Client: The target is the copper(I)-binding protein from Rhizobiaceae.

Target sequence: MHRLFAIFLLLLPLPALAHDFKAGDLVIDHPKIVETPPGAKVAAGYLTVVNSGSVDDRLVAIESTAVPRVEMHASKIVDGVASMKQMTDGFAVPAGKTVGLGEDGTHAMFMDLDRQLKAGEKIDAVLVFEKAGRVNVVFNVEKRSAKKNESHEQH

Starting binder: QEVIRLSEEEKEELIEWIEEFMEDAREDPDGEAFDAFLIFAEIARGTGDPELERLVRRFQNVLFYYYRRRQ

Here is the predicted structure of the unmutated complex.
Amino acid sequence: MHRLFAIFLLLLPLPALAHDFKAGDLVIDHPKIVETPPGAKVAAGYLTVVNSGSVDDRLVAIESTAVPRVEMHASKIVDGVASMKQMTDGFAVPAGKTVGLGEDGTHAMFMDLDRQLKAGEKIDAVLVFEKAGRVNVVFNVEKRSAKKNESHEQH
Amino acid sequence: QEVIRLSEEEKEELIEWIEEFMEDAREDPDGEAFDAFLIFAEIARGTGDPELERLVRRFQNVLFYYYRRRQ
């Protein structure tokens, strides 16, 4: 009986499509850019960083040869007015924490686009960490996240 | 702000995008919805098109209705 439970757990399907990138004790999970509508000159991007180590780190830059300028921004609503401020001190990645660029109004902004970005494209980039250094990643251009109960996979 | 010129087909597509994002935001507004609103607002301002500007203001009202409810 106990052996069957262990074997059954090992047979459970696992998602195999996550794009993870490693840098020391950091795992960068699911770098994505949301596809752009007609007329857009900027695109929003997101990622998650898992810091399993004992050392605080900080994402200080995102660089790409495919996109002229990438900045990290925080958006806030103050008195019904939306504003966006560049995160000039970078994005903190505390030891033992999982944090997301996409939480609390934060995102990467891929700027000065010379074309529309379409779902299915891949954008090569380098994440520059204060401690872990430079990490090559790929941002997948994706449709916006699905919200409806009938979505089985995702968009 | 740079001037943005859209063909009639591009404008129709943009309207469909804004309406779809706004409908999804009525169900569950999130950070992606807010970021999309900022991108749409920049395009609308760049076109100077009153129809697009009205549609973006409607989207803003949808987002802020749900934001205020969470306060």

Consultant: Every structure and binding outcome here is computed, not measured.

Client: What does Phe21Tyr + Gly31Asn + Phe64Asp do to the binder? Phe21 lies against target Arg144, Gly31 grazes Tyr46, and Phe64 covers Ile77 and Gly80.

Consultant: It is predicted to improve binding and becomes the template. Tyr21 stays on Arg144, Asp64 only skims Gly80, and Asn31 hydrogen-bonds to the target's Gly102 backbone. That bond may help, though the three substitutions share the credit.

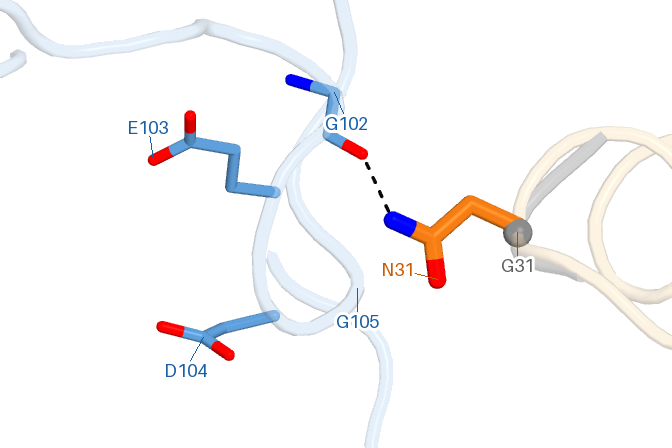
Gly31Asn near target Gly102 and Gly105, with old side chains gray, new ones orange and target residues blue. Throughout, dashed lines are the polar contacts of just the one model drawn; the description keeps to bonds found in a majority of the models.

Client: And Leu14Arg + Glu32Val? Leu14 rests on target Pro37, while Glu32 forms a salt bridge with Lys32, hydrogen-bonds to Ser145 and touches Val34 and Tyr46.

Consultant: Computed binding falls sharply, and no reliable binding mode emerges. Valine cannot make glutamate's polar bonds, and arginine brings charge to a nonpolar contact, so either could be responsible.

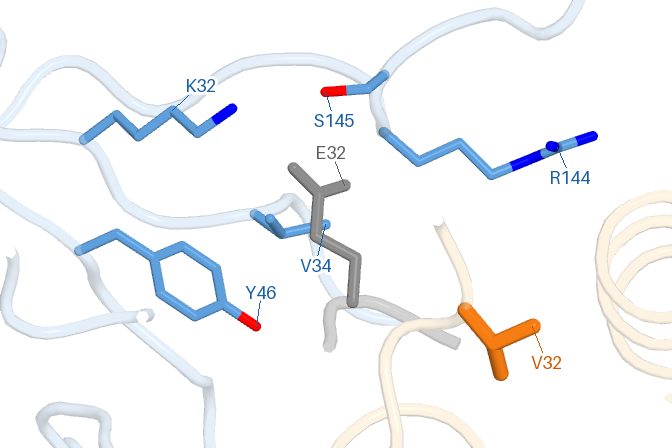
Glu32Val laid onto the template's pose, near target Lys32, Tyr46 and Ser145.

Client: What about Asn31His + Glu32Ile, at the residues bonded to target Gly102, Lys32 and Ser145?

Consultant: That is predicted to be deleterious. His31 hardly reaches Gly102, and Ile32 keeps only Tyr46. Nonpolar contact apparently cannot replace the lost salt bridge and hydrogen bonds.

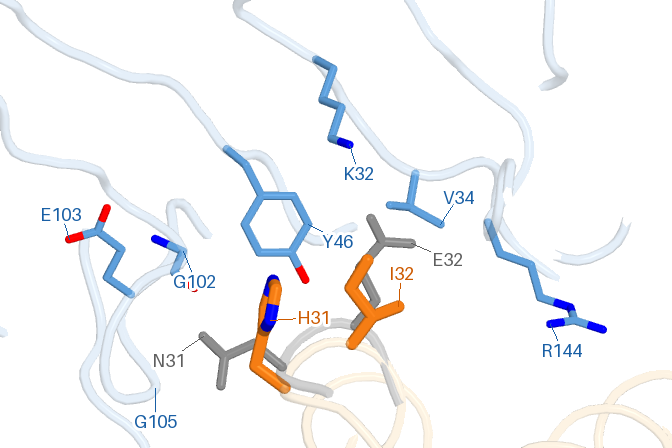
Asn31His + Glu32Ile near target Lys32, Tyr46 and Gly102.

Client: How does Leu6Tyr + Leu14Gly + Tyr21Phe fare? Leu6 brushes target Pro38 and Gly39, Leu14 meets Pro37, and Tyr21 meets Arg144.

Consultant: It is predicted to impair binding greatly. Tyr6 bonds to the Pro38 backbone and Phe21 keeps Arg144, but Gly14 and binder Ile39 both lose Pro37. Glycine probably leaves a gap and may destabilize the first helix.

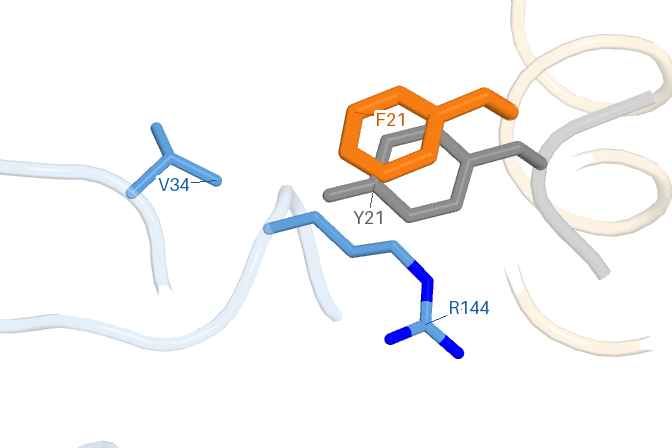
Tyr21Phe beside target Val34 and Arg144.

Client: Consider Ile39Phe + Tyr67Ile. Ile39 sits against target Pro37, Val42 and Ala43, and Tyr67 against Ile77.

Consultant: Computed binding goes down a long way. Phe39 reaches Ala44 and Met109 but leaves Pro37, and Ile67 has no lasting target contact. The ring may be too bulky, since binder Trp17 also slips off target Pro38.

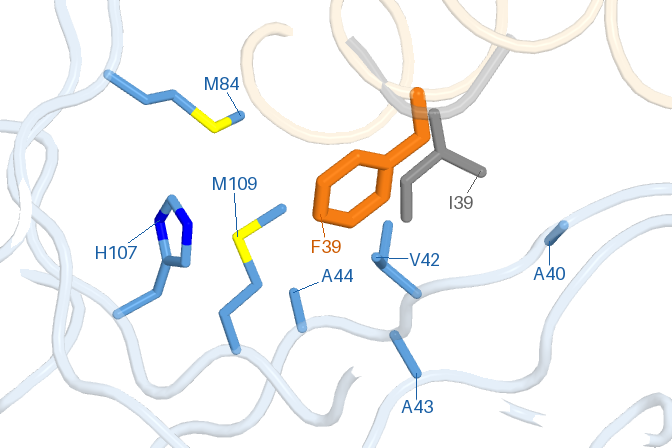
Ile39Phe among target Val42, Ala43, Ala44 and Met109.

Client: And Trp17His + Tyr21Glu + Ile43Asn? Trp17 spans target Glu35 to Pro38, Tyr21 contacts Arg144, and Ile43 covers Gly39 and Ala40.

Consultant: This is predicted to be strongly deleterious, leaving the binder without a dependable placement. Each residue becomes smaller or more polar, which plausibly strips away packing surface, particularly along the target's proline loop.

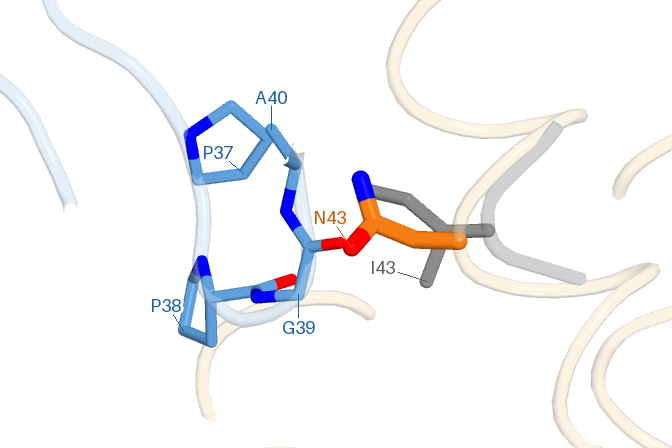
Ile43Asn laid onto the template's pose, beside target Pro37 to Ala40.

Client: What if Ile39Phe comes with Phe34Ile? Ile39 touches target Pro37, Val42 and Ala43, and Phe34 touches Ser75, Ile77 and Ala82.

Consultant: Computed binding drops steeply. Ile34 holds only Ile77, Phe39 again abandons Pro37, and binder Asn31 and Glu32 lose their bonds to the target backbone. Suspicion of Phe39 grows, although it never appears alone.

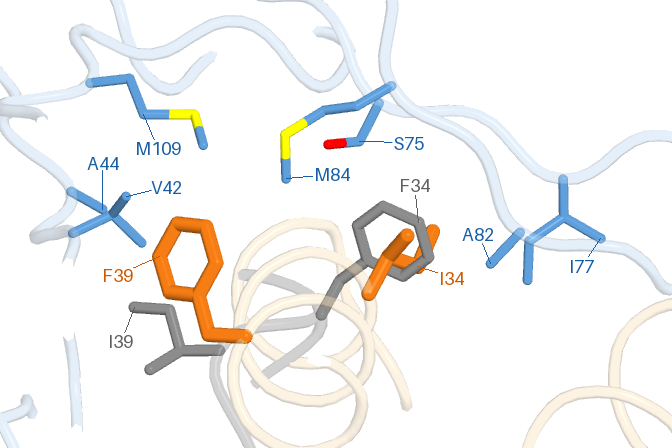
Phe34Ile + Ile39Phe near target Val42, Ile77, Met84 and Met109.

Client: How about Tyr21Leu + Phe34Tyr + Leu38Ala? Tyr21 meets target Arg144, Phe34 meets Ser75, Ile77 and Ala82, and Leu38 skims Ser75, Ala82 and Met84.

Consultant: The set is predicted to impair binding severely. Leu21 keeps Arg144 and Ala38 touches Met84, but Tyr34 retains only Ile77. Thinner coverage of these target strands could explain it.

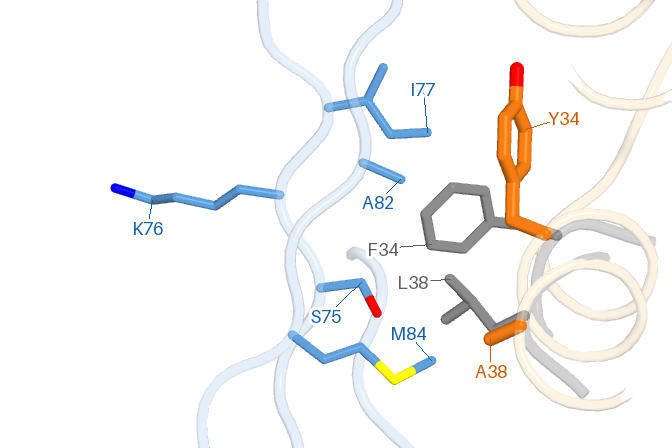
Phe34Tyr + Leu38Ala facing target Ser75, Ile77, Ala82 and Met84.

Client: And Leu6Tyr + Asp35Ser? Leu6 grazes target Pro38 and Gly39, while Asp35 lies against Ala44 and hydrogen-bonds to Tyr46 and His107.

Consultant: Computed binding is much lower. Tyr6 remains peripheral, and Ser35 keeps the hydrogen bonds but loses the packing around them. Serine may be too small, though binder Ile39 also loses target Pro37.

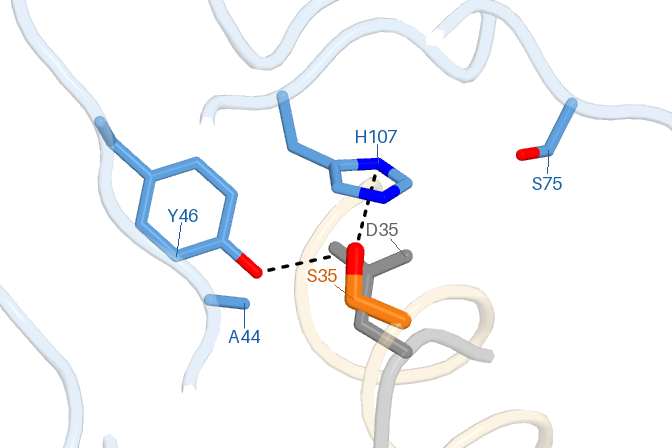
Asp35Ser near target Ala44, Tyr46 and His107.

Client: What of Glu42Met + Gln60Leu? Glu42 makes no consistent contact, and Gln60 just reaches target Gly80.

Consultant: The pair is predicted to be beneficial, and the template now includes it. Met42 settles on target Val42 and Leu60 on Ile77, while binder Asp64 gains a bond to the Gly80 backbone. Burying these nonpolar target side chains is the likely advantage.

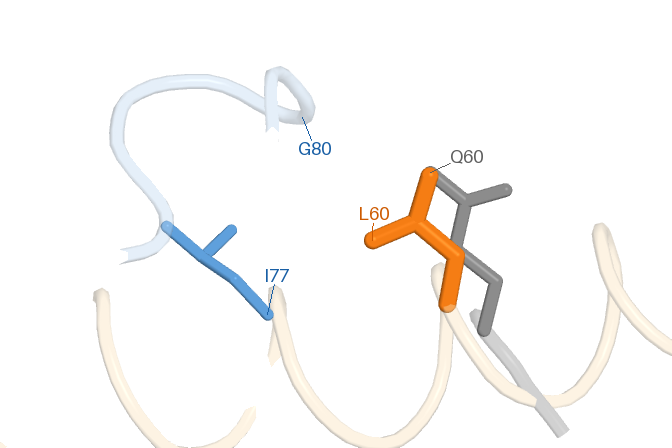
Gln60Leu near target Ile77 and Gly80.

Client: And Glu23Leu + Glu27Ser? Glu23 stays clear of the target, and Glu27 brushes its Lys148.

Consultant: This is predicted to be neutral, so the template stands. Neither new residue engages the target, suggesting these positions contribute little.

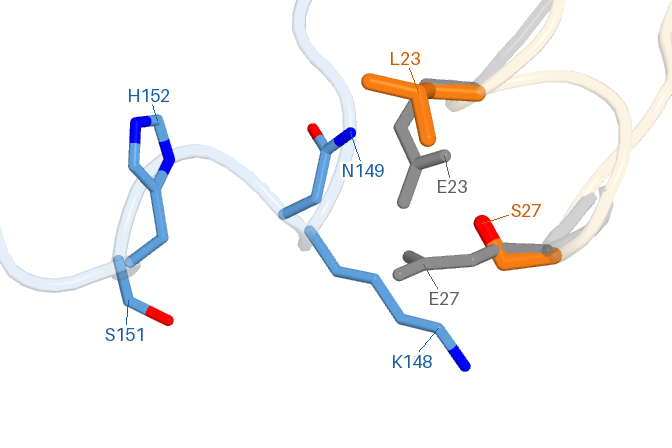
Glu23Leu + Glu27Ser with target Lys148, Asn149, Ser151 and His152.

Client: What happens with Leu14Phe + Asp30Glu + Arg68Ser? Leu14 contacts target Pro37, Asp30 pairs with Lys147, and Arg68 skims Asp79 and Gly80.

Consultant: Computed binding goes down heavily. Phe14 leaves Pro37 and only grazes Pro38, Glu30 loses the salt bridge, and Ser68 is out of reach. Position 14 may need leucine's shape as well as its nonpolar character.

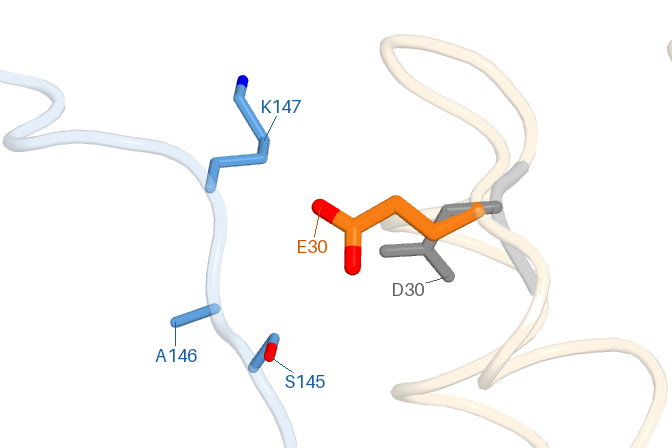
Asp30Glu near target Ser145, Ala146 and Lys147.

Client: And Glu23Gln + Glu32Asp? Glu23 has no regular partner, while Glu32 bonds to target Lys32 and Ser145.

Consultant: That is predicted to impair binding. Gln23 stays off the interface, and Asp32 only brushes Tyr46 and Ser145. Aspartate keeps the charge but is one carbon shorter, so reach seems to matter.

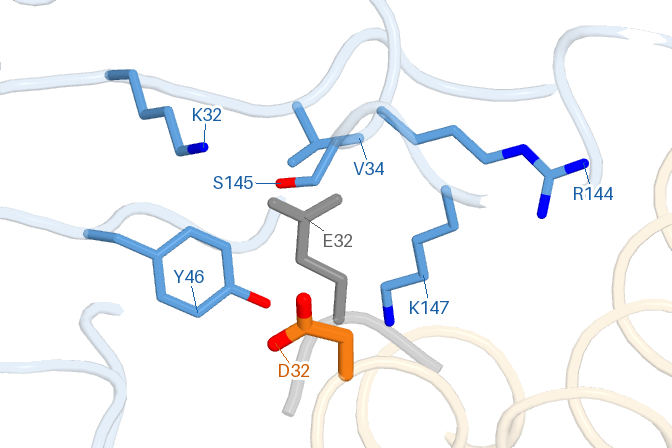
Glu32Asp near target Lys32, Tyr46 and Ser145.

Client: What about Glu27Asn + Phe34Leu + Asp35Tyr? Glu27 grazes target Lys148, Phe34 lies along Ser75 to Ile77, and Asp35 bonds to Tyr46 and His107.

Consultant: Computed binding is about unchanged, and the template stays. Asn27 makes no lasting contact, and Leu34 keeps Ser75 and Ile77. Tyr35 rests against Tyr46 and His107 and bonds to the target backbone at Gly102 and Thr106. Those gains may offset losses, including binder Asn31's hydrogen bond and Glu32's salt bridge.

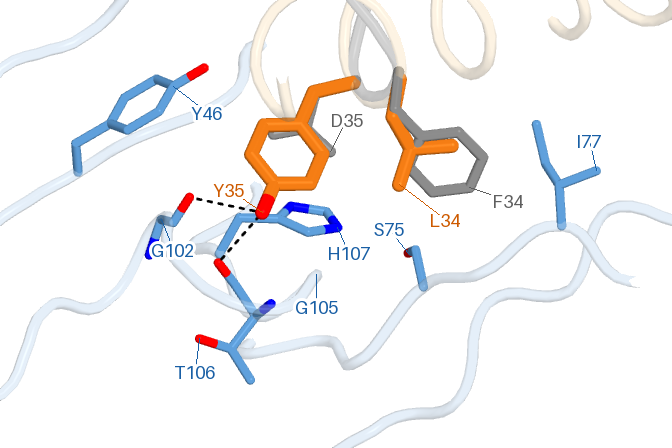
Phe34Leu + Asp35Tyr near target Tyr46, Ile77, Gly102, Thr106 and His107.

Client: How does Leu38Phe + Tyr67Asn fare? Leu38 lightly touches target Ser75, Ala82, Met84 and His107, and Tyr67 leans on Ile77.

Consultant: Computed binding goes up, making this the template. Phe38 lies across Ser75, Ala82, Ser83 and Met84, apparently filling space that leucine leaves open. Asn67 hydrogen-bonds to the Ile77 backbone, which isoleucine's side chain cannot do. The gain comes although binder Glu20 and Asp30 lose their salt bridges.

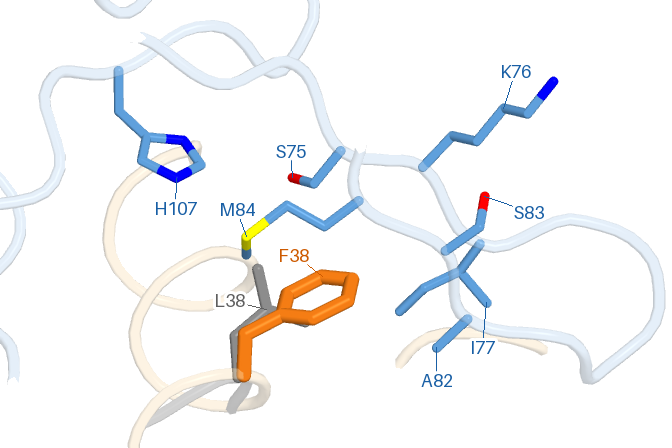
Leu38Phe facing target Ser75, Ala82, Ser83 and Met84.

Client: And Leu14Tyr + Phe38Leu? Leu14 sits on target Pro37, and Phe38 on Ser75 and Ala82 to Met84.

Consultant: It is predicted to be highly deleterious. Tyr14 leaves Pro37, and Leu38 only skims the strands. The binder's Glu20 and Asp30 salt bridges return without rescuing it, which suggests that the packing matters more.

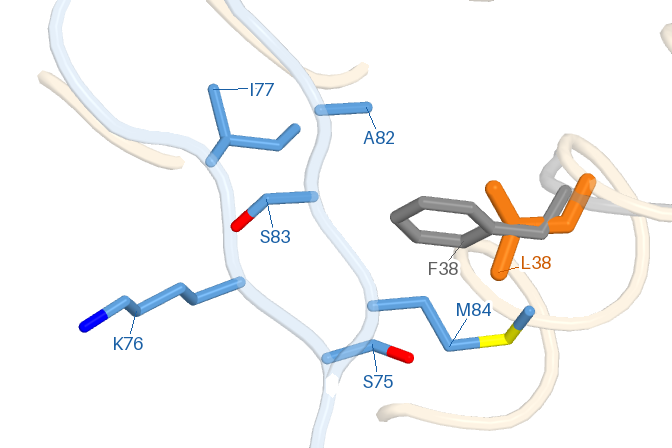
Phe38Leu facing target Ser75, Ala82, Ser83 and Met84.

Client: Which design comes out best?

Consultant: The one carrying Phe21Tyr + Gly31Asn + Leu38Phe + Glu42Met + Gln60Leu + Phe64Asp + Tyr67Asn. It is predicted to bind far better than the start, with a confidently modelled interface.

Final binder: QEVIRLSEEEKEELIEWIEEYMEDAREDPDNEAFDAFFIFAMIARGTGDPELERLVRRFLNVLDYYNRRRQ

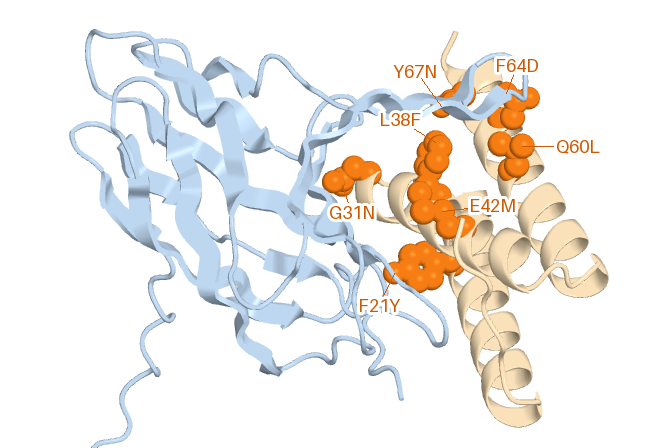
The final complex, with the target pale blue, the binder pale orange and side chains that differ from the start as orange spheres.

Client: So what does this target want from a binder?

Consultant: The predictions favor nonpolar cover on two target surfaces, with the caveat that every substitution comes in a group. The loop from Pro37 to Ala40 takes binder Leu14, Trp17, Ile39, Phe40 and Ile43. The strands bearing Val42, Ile77, Ala82 and Met84 take binder Phe34, Phe37, Phe38, Met42 and Leu60.

They also favor well-placed polar groups. Binder Glu32 has the length and charge to join target Lys32 and Ser145. Position 35 suits aspartate, or possibly tyrosine, against target Tyr46 and His107. Binder Asn31, Asp64 and Asn67 bond to the target backbone, while Tyr21 and Asp24 meet its Arg144.

Binder positions 23 and 27 appear tolerant. The predictions argue against replacing Leu14, putting phenylalanine at 39, shortening Glu32 or making it nonpolar, shrinking position 35 or 38, and setting smaller polar residues against the target's proline loop.